# Mutations in a nanobody against a DUF72 protein

The starting design was a 121-residue nanobody modeled with all three CDR loops against its target, a DUF72 domain-containing protein from Actinomycetota.

Target sequence: MVATTASVTGAYVGTSGFSYPSWRGGFYPAEAKPKEFLERYAEALPSVELNNSFYRLPSEAQFESWAARTPTEFKFAVKMSRQITHGGRFDLIPTFCERTRILGERLGPIRLQFPENRQRDDGMLRLVLDSLDPELEYAFDLRHESWDSAPVPVRVNSVDADASFRYLRFRDPPYDDDALEALADRIRPLLAEGIRVYAYFKHEDEPSAPQYAKQLLELLR

Starting nanobody: QVQLQESGGGLVQAGGSLRLSCAASGRIFDNYVIGWFRQAPGKEREFVAAIILGDGSTNYADSVKGRFTISRDNAKNTVYLQMNSLKPEDTAVYYCAAADINSDDGRYSYWGQGTQVTVSS

Structure prediction before any mutation:
């Protein structure tokens, strides 16, 4: 199988989600069926941020299907389930981690988003960290300001981490050429140091996000 | 904008069944989740069940697994909660809610007014 996706070593740029019928006639062919969307997405972009996992823990069969439908080098970032981050079911962390391992080489970072009003709780953070599979990669999405100085391994949208990767989410469309160049300027030094970068554009309306992702990848070449 | 309206609540004897409906007005896209929550007097609102509209996948609270079934009709504008083998502890106001899976905060942003379910022993 020959992949035609623009390739930039260590840069995993894509969108939040992929399964959007409104992208037909733009990013997807006008006649594309939803069952084809992942394969077609992966022909154009090297990575996607999966958010439906927040609302249910995907089955083993679902992870197997995602792996089978994408090239080996494709990366899935996976949002941790609401039961864990919002419901406090930290006992489910090992099961979540085990299932994501089905993606194998296709597994990107797991994103943990805690409630925006959740104040810093170092005991909770320690329990979460102790429960996580140490062989996997995690990005922490902590919204309350009390977390600003917390020693988390990788914080979403921070480039200042002691880790071999960064996780960026771009949530302020539209992105004109100057905006995309500024994002590329932020990423290039990281790539030059051998740091992997996972970066995902917000999707809400028009199929602009995958075009932004393609343009950013071109700028990073 | 999405507006949600529940119906189908009422009084039922323990062991009985009810079906709740959640009618959505406005456009619901495949990237939405519709969930059911309930709140008993003096207790916090708790999750019951959810369905992801795009692929039909479902999730249930442990306390209702095997007894409740969430489903949608083919028009995608109505979601149902079939409640079987009802127990007095199922007594609560039931709310339906909607979330955009890809929203920045992951919250259920749209809520109905609620429908009362009372299970008598």
């Amino acid at each position: 199988m020959v992949a035609t996706t623009a390739s930039v070593t260590g840069a995993y740029v894509g969108t939040s989600g992929f399964s959007y019928p409104s992208w037909r006639g733009g990013f997807y062919p006008a006649e594309a069926k939803p069952k084809e969307f992942l394969e077609r997405y992966a022909e154009a972009l090297p990575s996607v941020e999966l958010n439906n996992s927040f609302y249910r823990l995907p089955s083993e069969a679902q992870f197997e299907s995602w792996a089978a439908r994408t090239p080996t080098e494709f990366k899935f970032a996976v949002k941790m389930s609401r039961q864990i981050t919002h419901g406090g079911r930290f006992d489910l962390i090992p099961t979540f981690c085990e299932r994501t391992r089905i993606l194998g080489e296709r597994l990107g970072p797991i994103r943990l988003q805690f409630p925006e009003n959740r104040q810093r709780d170092d005991g909770m953070l320690r329990l979460v960290l102790d429960s996580l599979d140490p062989e996997l990669e995690y990005a922490f999405d902590l919204r309350h300001e009390s977390w600003d100085s917390a020693p988390v391994p990788v914080r979403v949208n921070s480039v200042d981490a002691d880790a071999s990767f960064r996780y960026l989410r771009f949530r302020d469309p539209p992105y004109d050429d100057d905006a995309l160049e500024a994002l590329a300027d932020r990423i290039r030094p990281l790539l030059a140091e051998g740091i992997r970068v996972y970066a995902y554009f917000k999707h809400e309306d028009e199929p602009s996000a995958p075009q932004y992702a393609k343009q950013l990848l071109e700028l990073l070449r | 904008q999405v507006q949600l309206q529940e119906s189908g609540g009422g009084l039922v004897q323990a062991g009985g069944s009810l079906r709740l409906s959640c009618a959505a007005s406005g456009r619901i896209f495949d990237n939405y989740v519709i969930g059911w929550f309930r709140q008993a007097p003096g207790k916090e609102r708790e999750f019951v069940a959810a369905i992801i509209l795009g692929d039909g996948s479902t999730n249930y609270a442990d306390s209702v697994k095997g007894r409740f079934t969430i489903s949608r009709d083919n028009a995608k504008n109505t979601v149902y909660l079939q409640m079987n083998s009802l127990k007095p502890e199922d007594t609560a106001v039931y709310y339906c809610a909607a979330a955009d899976i890809n929203s920045d905060d992951g919250r259920y942003s749209y809520w109905g007014q609620g429908t009362q379910v009372t299970v008598s022993s």

Numbering is sequential along each chain and follows no antibody scheme. Binder residues V33, I52, A99, I101 and Y108 gathered around target Y55, while binder D55 and S57 met target R56. In CDR3, N102 hydrogen-bonded to target Y20 and N51, and D104 formed salt bridges with target R143, R169 and R171.

All structures and binding effects here were computed, and none has been checked by experiment. Each mutant was made from and compared with the best design up to that point, called the parent sequence.

## G106R

Predicted binding went down sharply with G106R. The CDR3 glycine had made a backbone hydrogen bond to target Y55, and the mutant could not be placed reliably on the target. There may have been no room for a long, charged side chain.

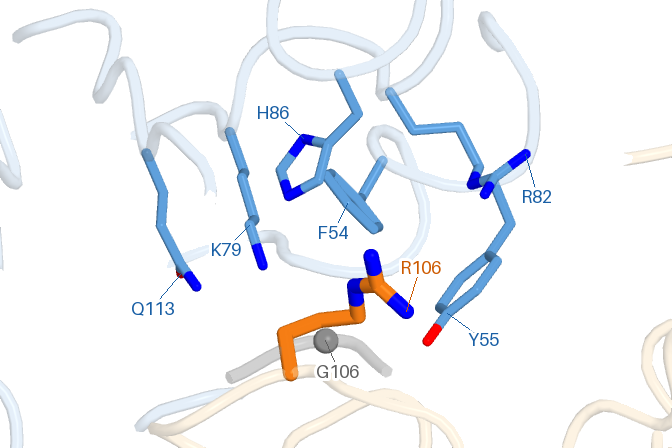
G106R near target Y55, K79 and R82, with the old residue in gray, the new one in orange and target residues in blue. Only one of the repeated predictions is pictured each time, with dashes for its possible hydrogen bonds; the text counts only contacts that most of the models share.

## S57G

If tested, S57G should come out far ahead of the parent sequence. The CDR2 serine had hydrogen-bonded to and rested against target R56, which glycine only grazed. Lost contacts do not explain a gain, though glycine's backbone freedom may have let the loop settle better. S57G was carried forward.

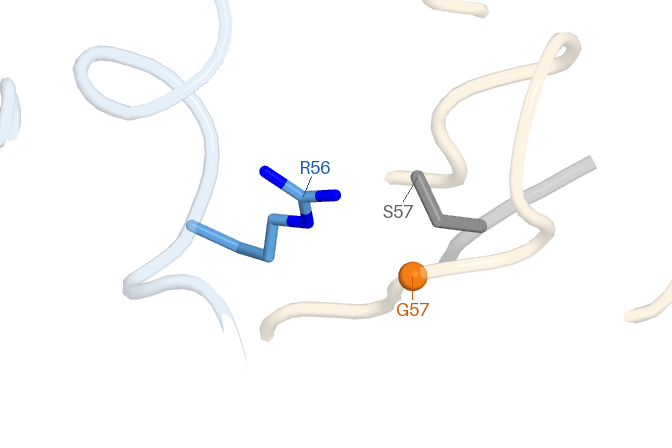
S57G beside target R56.

## Y108I

Carrying Y108I, the nanobody was predicted to be a much weaker binder than the parent sequence. This CDR3 tyrosine had lain against target Y55, and no dependable pose emerged without it. A branched aliphatic side chain probably could not replace the broad aromatic ring.

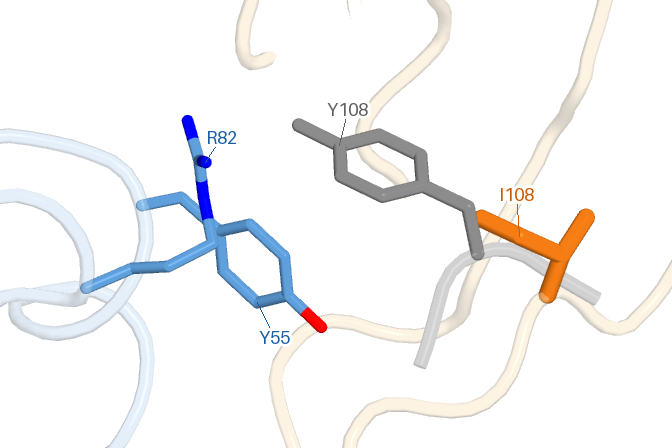
Y108I with target Y55 and R82.

## D100E

Modeled engagement of the target intensified with D100E. In the parent, this CDR3 aspartate hydrogen-bonded to target H203, whereas glutamate only brushed target Y55. The mutation kept the charge and added a methylene of reach, but the contacts left the benefit unexplained. D100E joined S57G in the parent sequence.

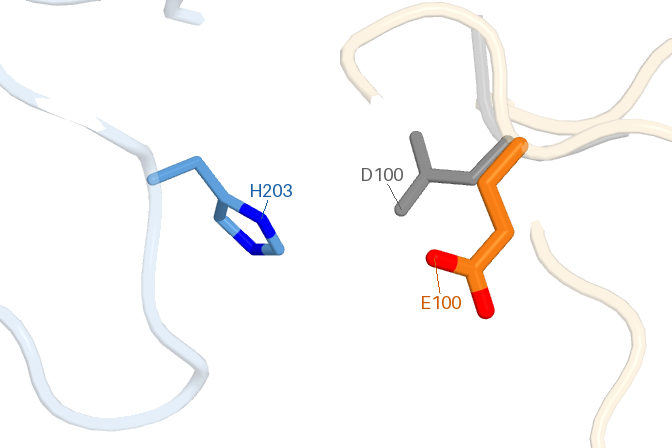
D100E near target H203.

## N31L

With N31L, computed binding fell steeply. The CDR1 asparagine had leaned on target Y20 and hydrogen-bonded to the backbone of target S19. Leucine packed against target Y20 and H203 but could not make that bond. New contacts appeared elsewhere, yet binder N102 lost target S16 and R171, and binder N59 lost target Q83. The extra packing apparently did not repay these losses.

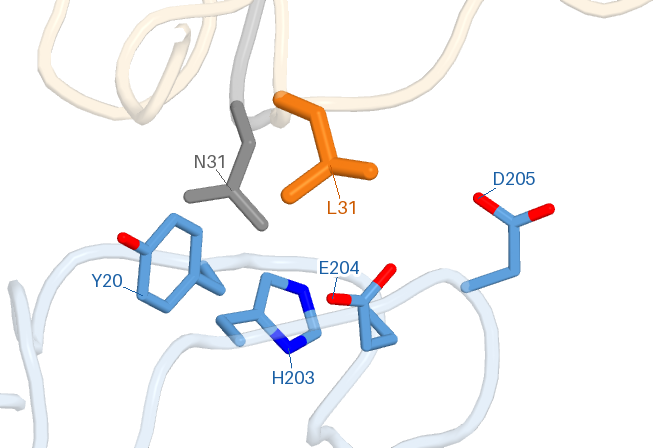
N31L near target Y20, H203 and D205, with the old binder superimposed on the new pose.

## N102S

N102S was expected to finish far behind the parent sequence in a test. The asparagine had touched target S16, hydrogen-bonded to target Y20 and N51, and bonded through its backbone to target R171. Serine traded all of this for a hydrogen bond and packing with target H203, and binder G106 lost its bond to target Y55. Serine was likely too short to bridge the groups that the amide had reached.

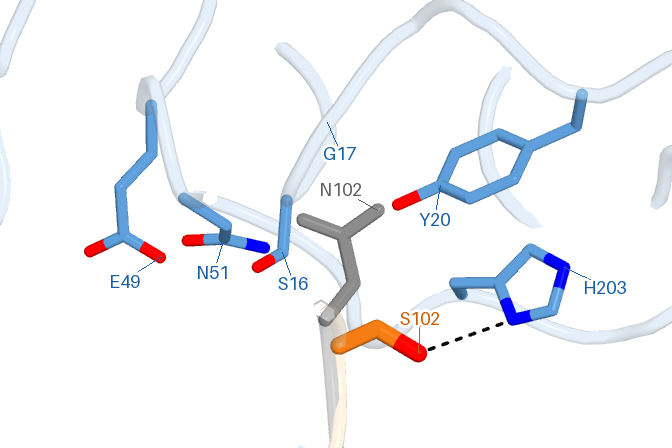
N102S among target S16, Y20, N51 and H203.

## I101F

The I101F mutant was modeled as a far weaker binder. Isoleucine had fitted against target N51, N52 and Y55, and phenylalanine gave up N51. The pose shifted, and binder N31, I52 and N59 lost their packing against target Y20, N52 and R56, respectively. The ring was probably too bulky for this spot in CDR3.

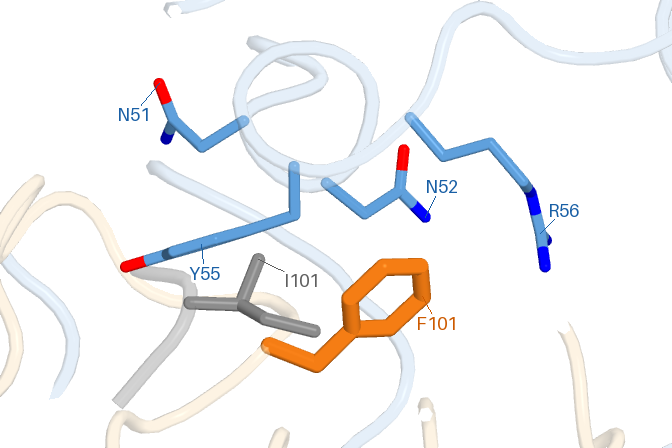
I101F against target N51, N52, Y55 and R56.

## F29D

Predicted engagement by the F29D mutant grew stronger. Neither residue at this CDR1 position held a steady contact with the target. Elsewhere, binder R27 gained a salt bridge to target D205 and binder E100 a hydrogen bond to target H203, while binder D104 lost its backbone bond to target Q113. The benefit was presumably indirect, perhaps through the shape of CDR1. F29D was kept alongside S57G+D100E.

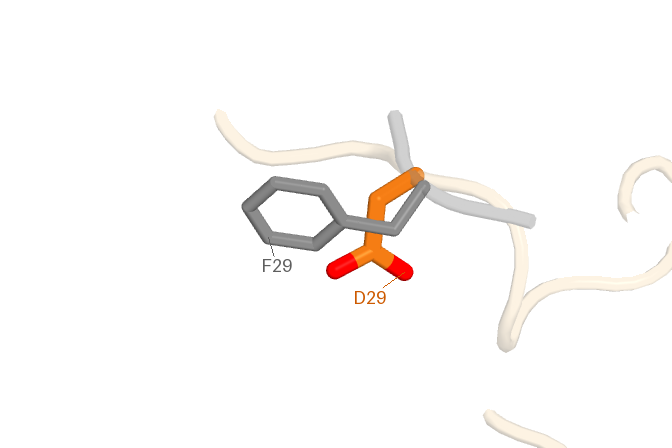
F29D, with no target residue close enough to be drawn.

## D104I

Binding dropped heavily in the model with D104I. The backbone hydrogen bond to target R143 survived, but the salt bridge to target R171 did not. This arginine-rich patch seemed to need a negative charge from CDR3, which isoleucine could not supply.

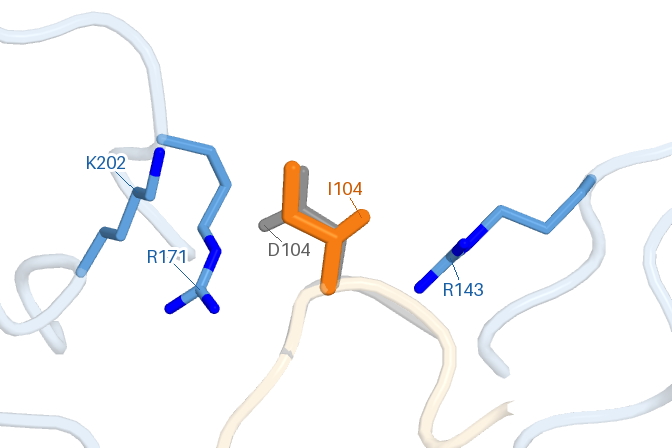
D104I near target R143, R171 and K202.

## N31K

In an experiment, N31K would be expected to trail the parent sequence. Lysine formed a salt bridge with target D205 but gave up the asparagine's contacts with target S19 and Y20, and binder E100 lost its bond to target H203. Both leucine and lysine forfeited the bond to the target's S19 backbone, suggesting that the small amide mattered here.

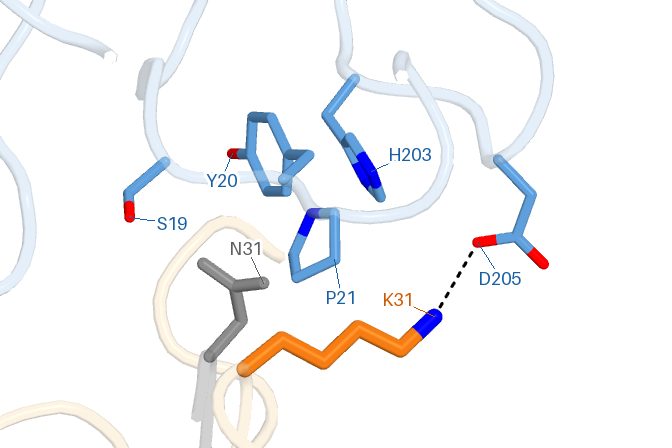
N31K with target S19, Y20, H203 and D205.

## I52L

With I52L, the nanobody was predicted to bind about as well as the parent sequence, which was retained. Leucine at this CDR2 position still packed against target N52 and R56 but no longer against target Y55, and binder D104 regained its backbone bond to target Q113. The Y55 contact from this position appeared dispensable.

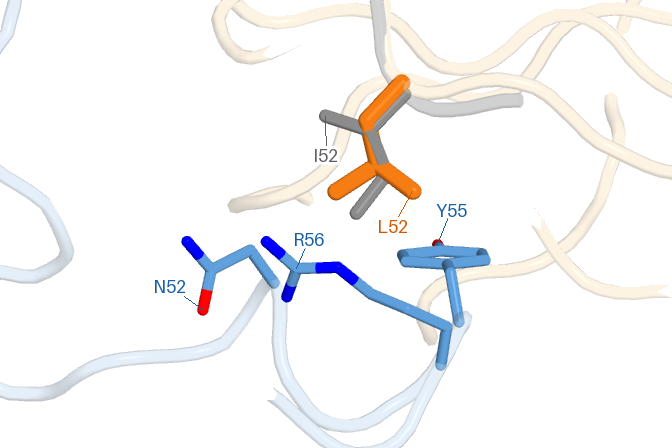
I52L beside target N52, Y55 and R56.

## I52Y

Computed engagement waned with I52Y. Like leucine, tyrosine kept target N52 and R56, lost target Y55, and came with the bond from binder D104 to target Q113. This time, however, binder I101 also came away from target N51, so the larger ring may have disturbed the seating of CDR3.

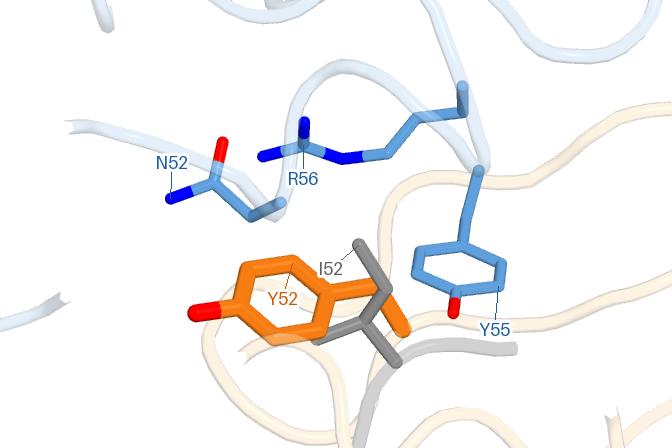
I52Y beside target N52, Y55 and R56.

## V33I

V33I sent predicted binding far down. Both side chains packed against target Y55 from CDR1, and a backbone hydrogen bond to target Q113 passed from binder D105 to binder D104. These small changes do not account for so large a loss, although an extra methyl group might have crowded a tight fit.

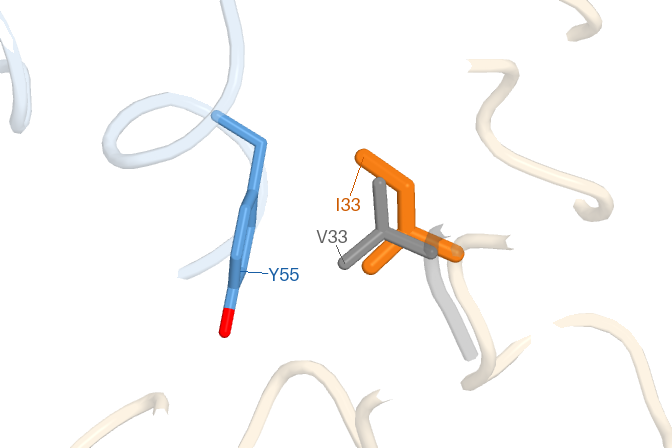
V33I against target Y55.

## N59W

Put to the test, N59W should land behind the parent sequence. The CDR2 asparagine had hydrogen-bonded to the backbone of target Y55 and rested on target R56. Tryptophan packed against both but lost the bond, and binder I52 lost its packing with target N52, Y55 and R56. The indole likely won its place at its neighbor's expense.

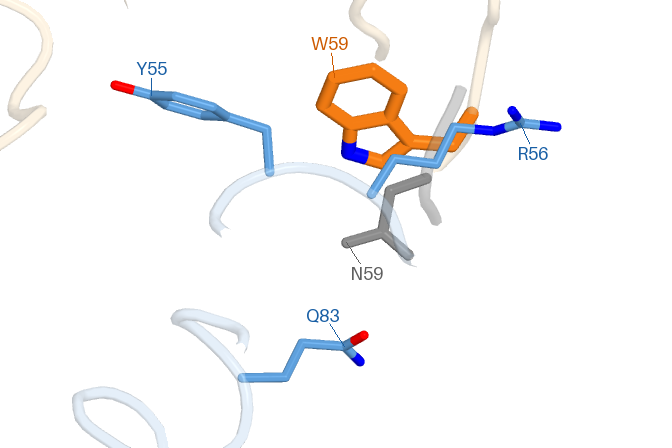
N59W near target Y55, R56 and Q83.

## D29S

Carrying D29S, the nanobody was computed to bind much like the parent sequence, so D29 stayed. Serine, like aspartate, made no lasting contact with the target. This suggested that the earlier gain owed more to removing phenylalanine than to adding a charge.

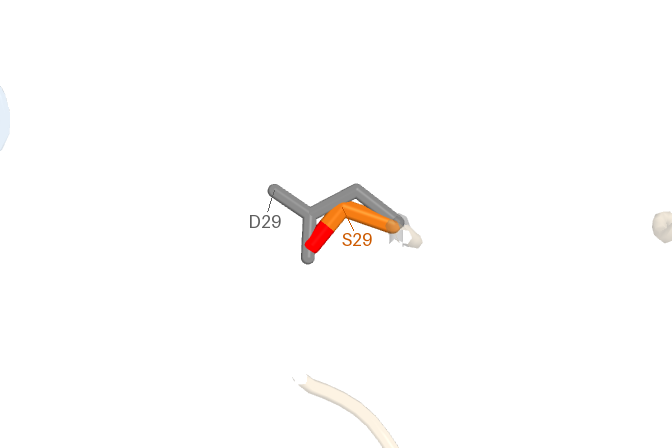
D29S, with no target residue near enough to show.

## I52E

Modeled engagement persisted essentially unchanged with I52E, and the parent sequence kept isoleucine. Glutamate packed against and hydrogen-bonded to target N52, and formed a salt bridge with target R56. These polar contacts plausibly offset the lost packing against target Y55 and R56.

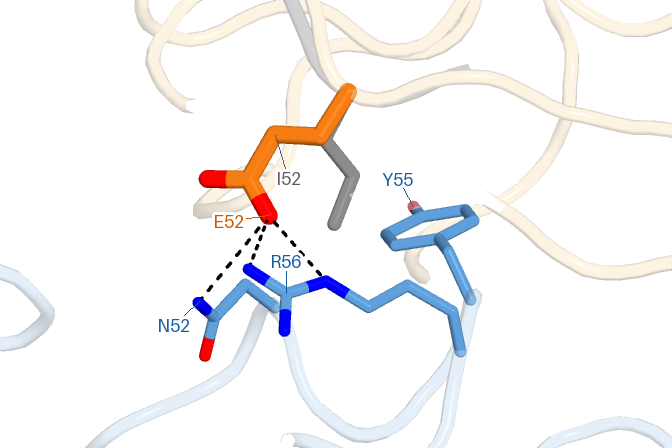
I52E beside target N52, Y55 and R56.

## F29D+S57G+D100E

The best design overall carried F29D+S57G+D100E. It was predicted to bind far better than the starting design, and its interface was modeled with confidence.

Final nanobody: QVQLQESGGGLVQAGGSLRLSCAASGRIDDNYVIGWFRQAPGKEREFVAAIILGDGGTNYADSVKGRFTISRDNAKNTVYLQMNSLKPEDTAVYYCAAAEINSDDGRYSYWGQGTQVTVSS

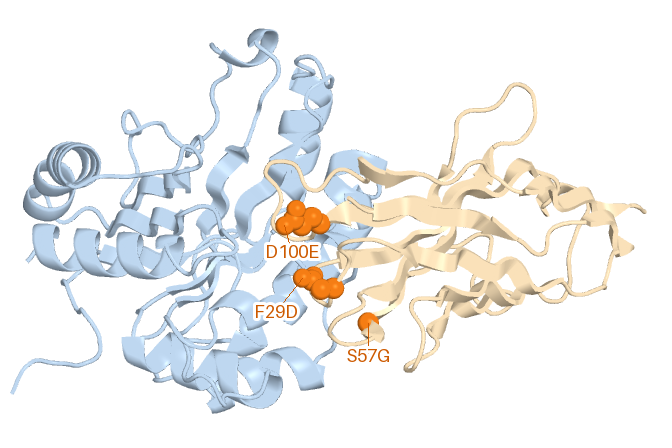
The whole final complex, with the target in pale blue, the binder in pale orange and the F29D+S57G+D100E positions as orange spheres.

The predictions favored a closely fitted cluster around target Y55: valine at binder position 33, isoleucine at 101, glycine at 106 and an aromatic tyrosine at 108. Around it they favored well-placed polar groups. These were asparagines at binder positions 31, 59 and 102, which hydrogen-bonded to the target, and an acidic side chain at 104 facing target R171. Binder position 52 was more permissive, accepting leucine or glutamate but faring worse with tyrosine.

The predicted gains came outside that cluster, from a small polar residue at binder position 29, glycine at 57 and glutamate at 100, and none was explained by a stronger direct contact when it was introduced. The models argued against adding bulk near target Y55, even a single methyl group at binder position 33. They also argued against removing the ring at binder position 108 or the charge at 104, and against trading the asparagines' hydrogen bonds for more packing or a new salt bridge.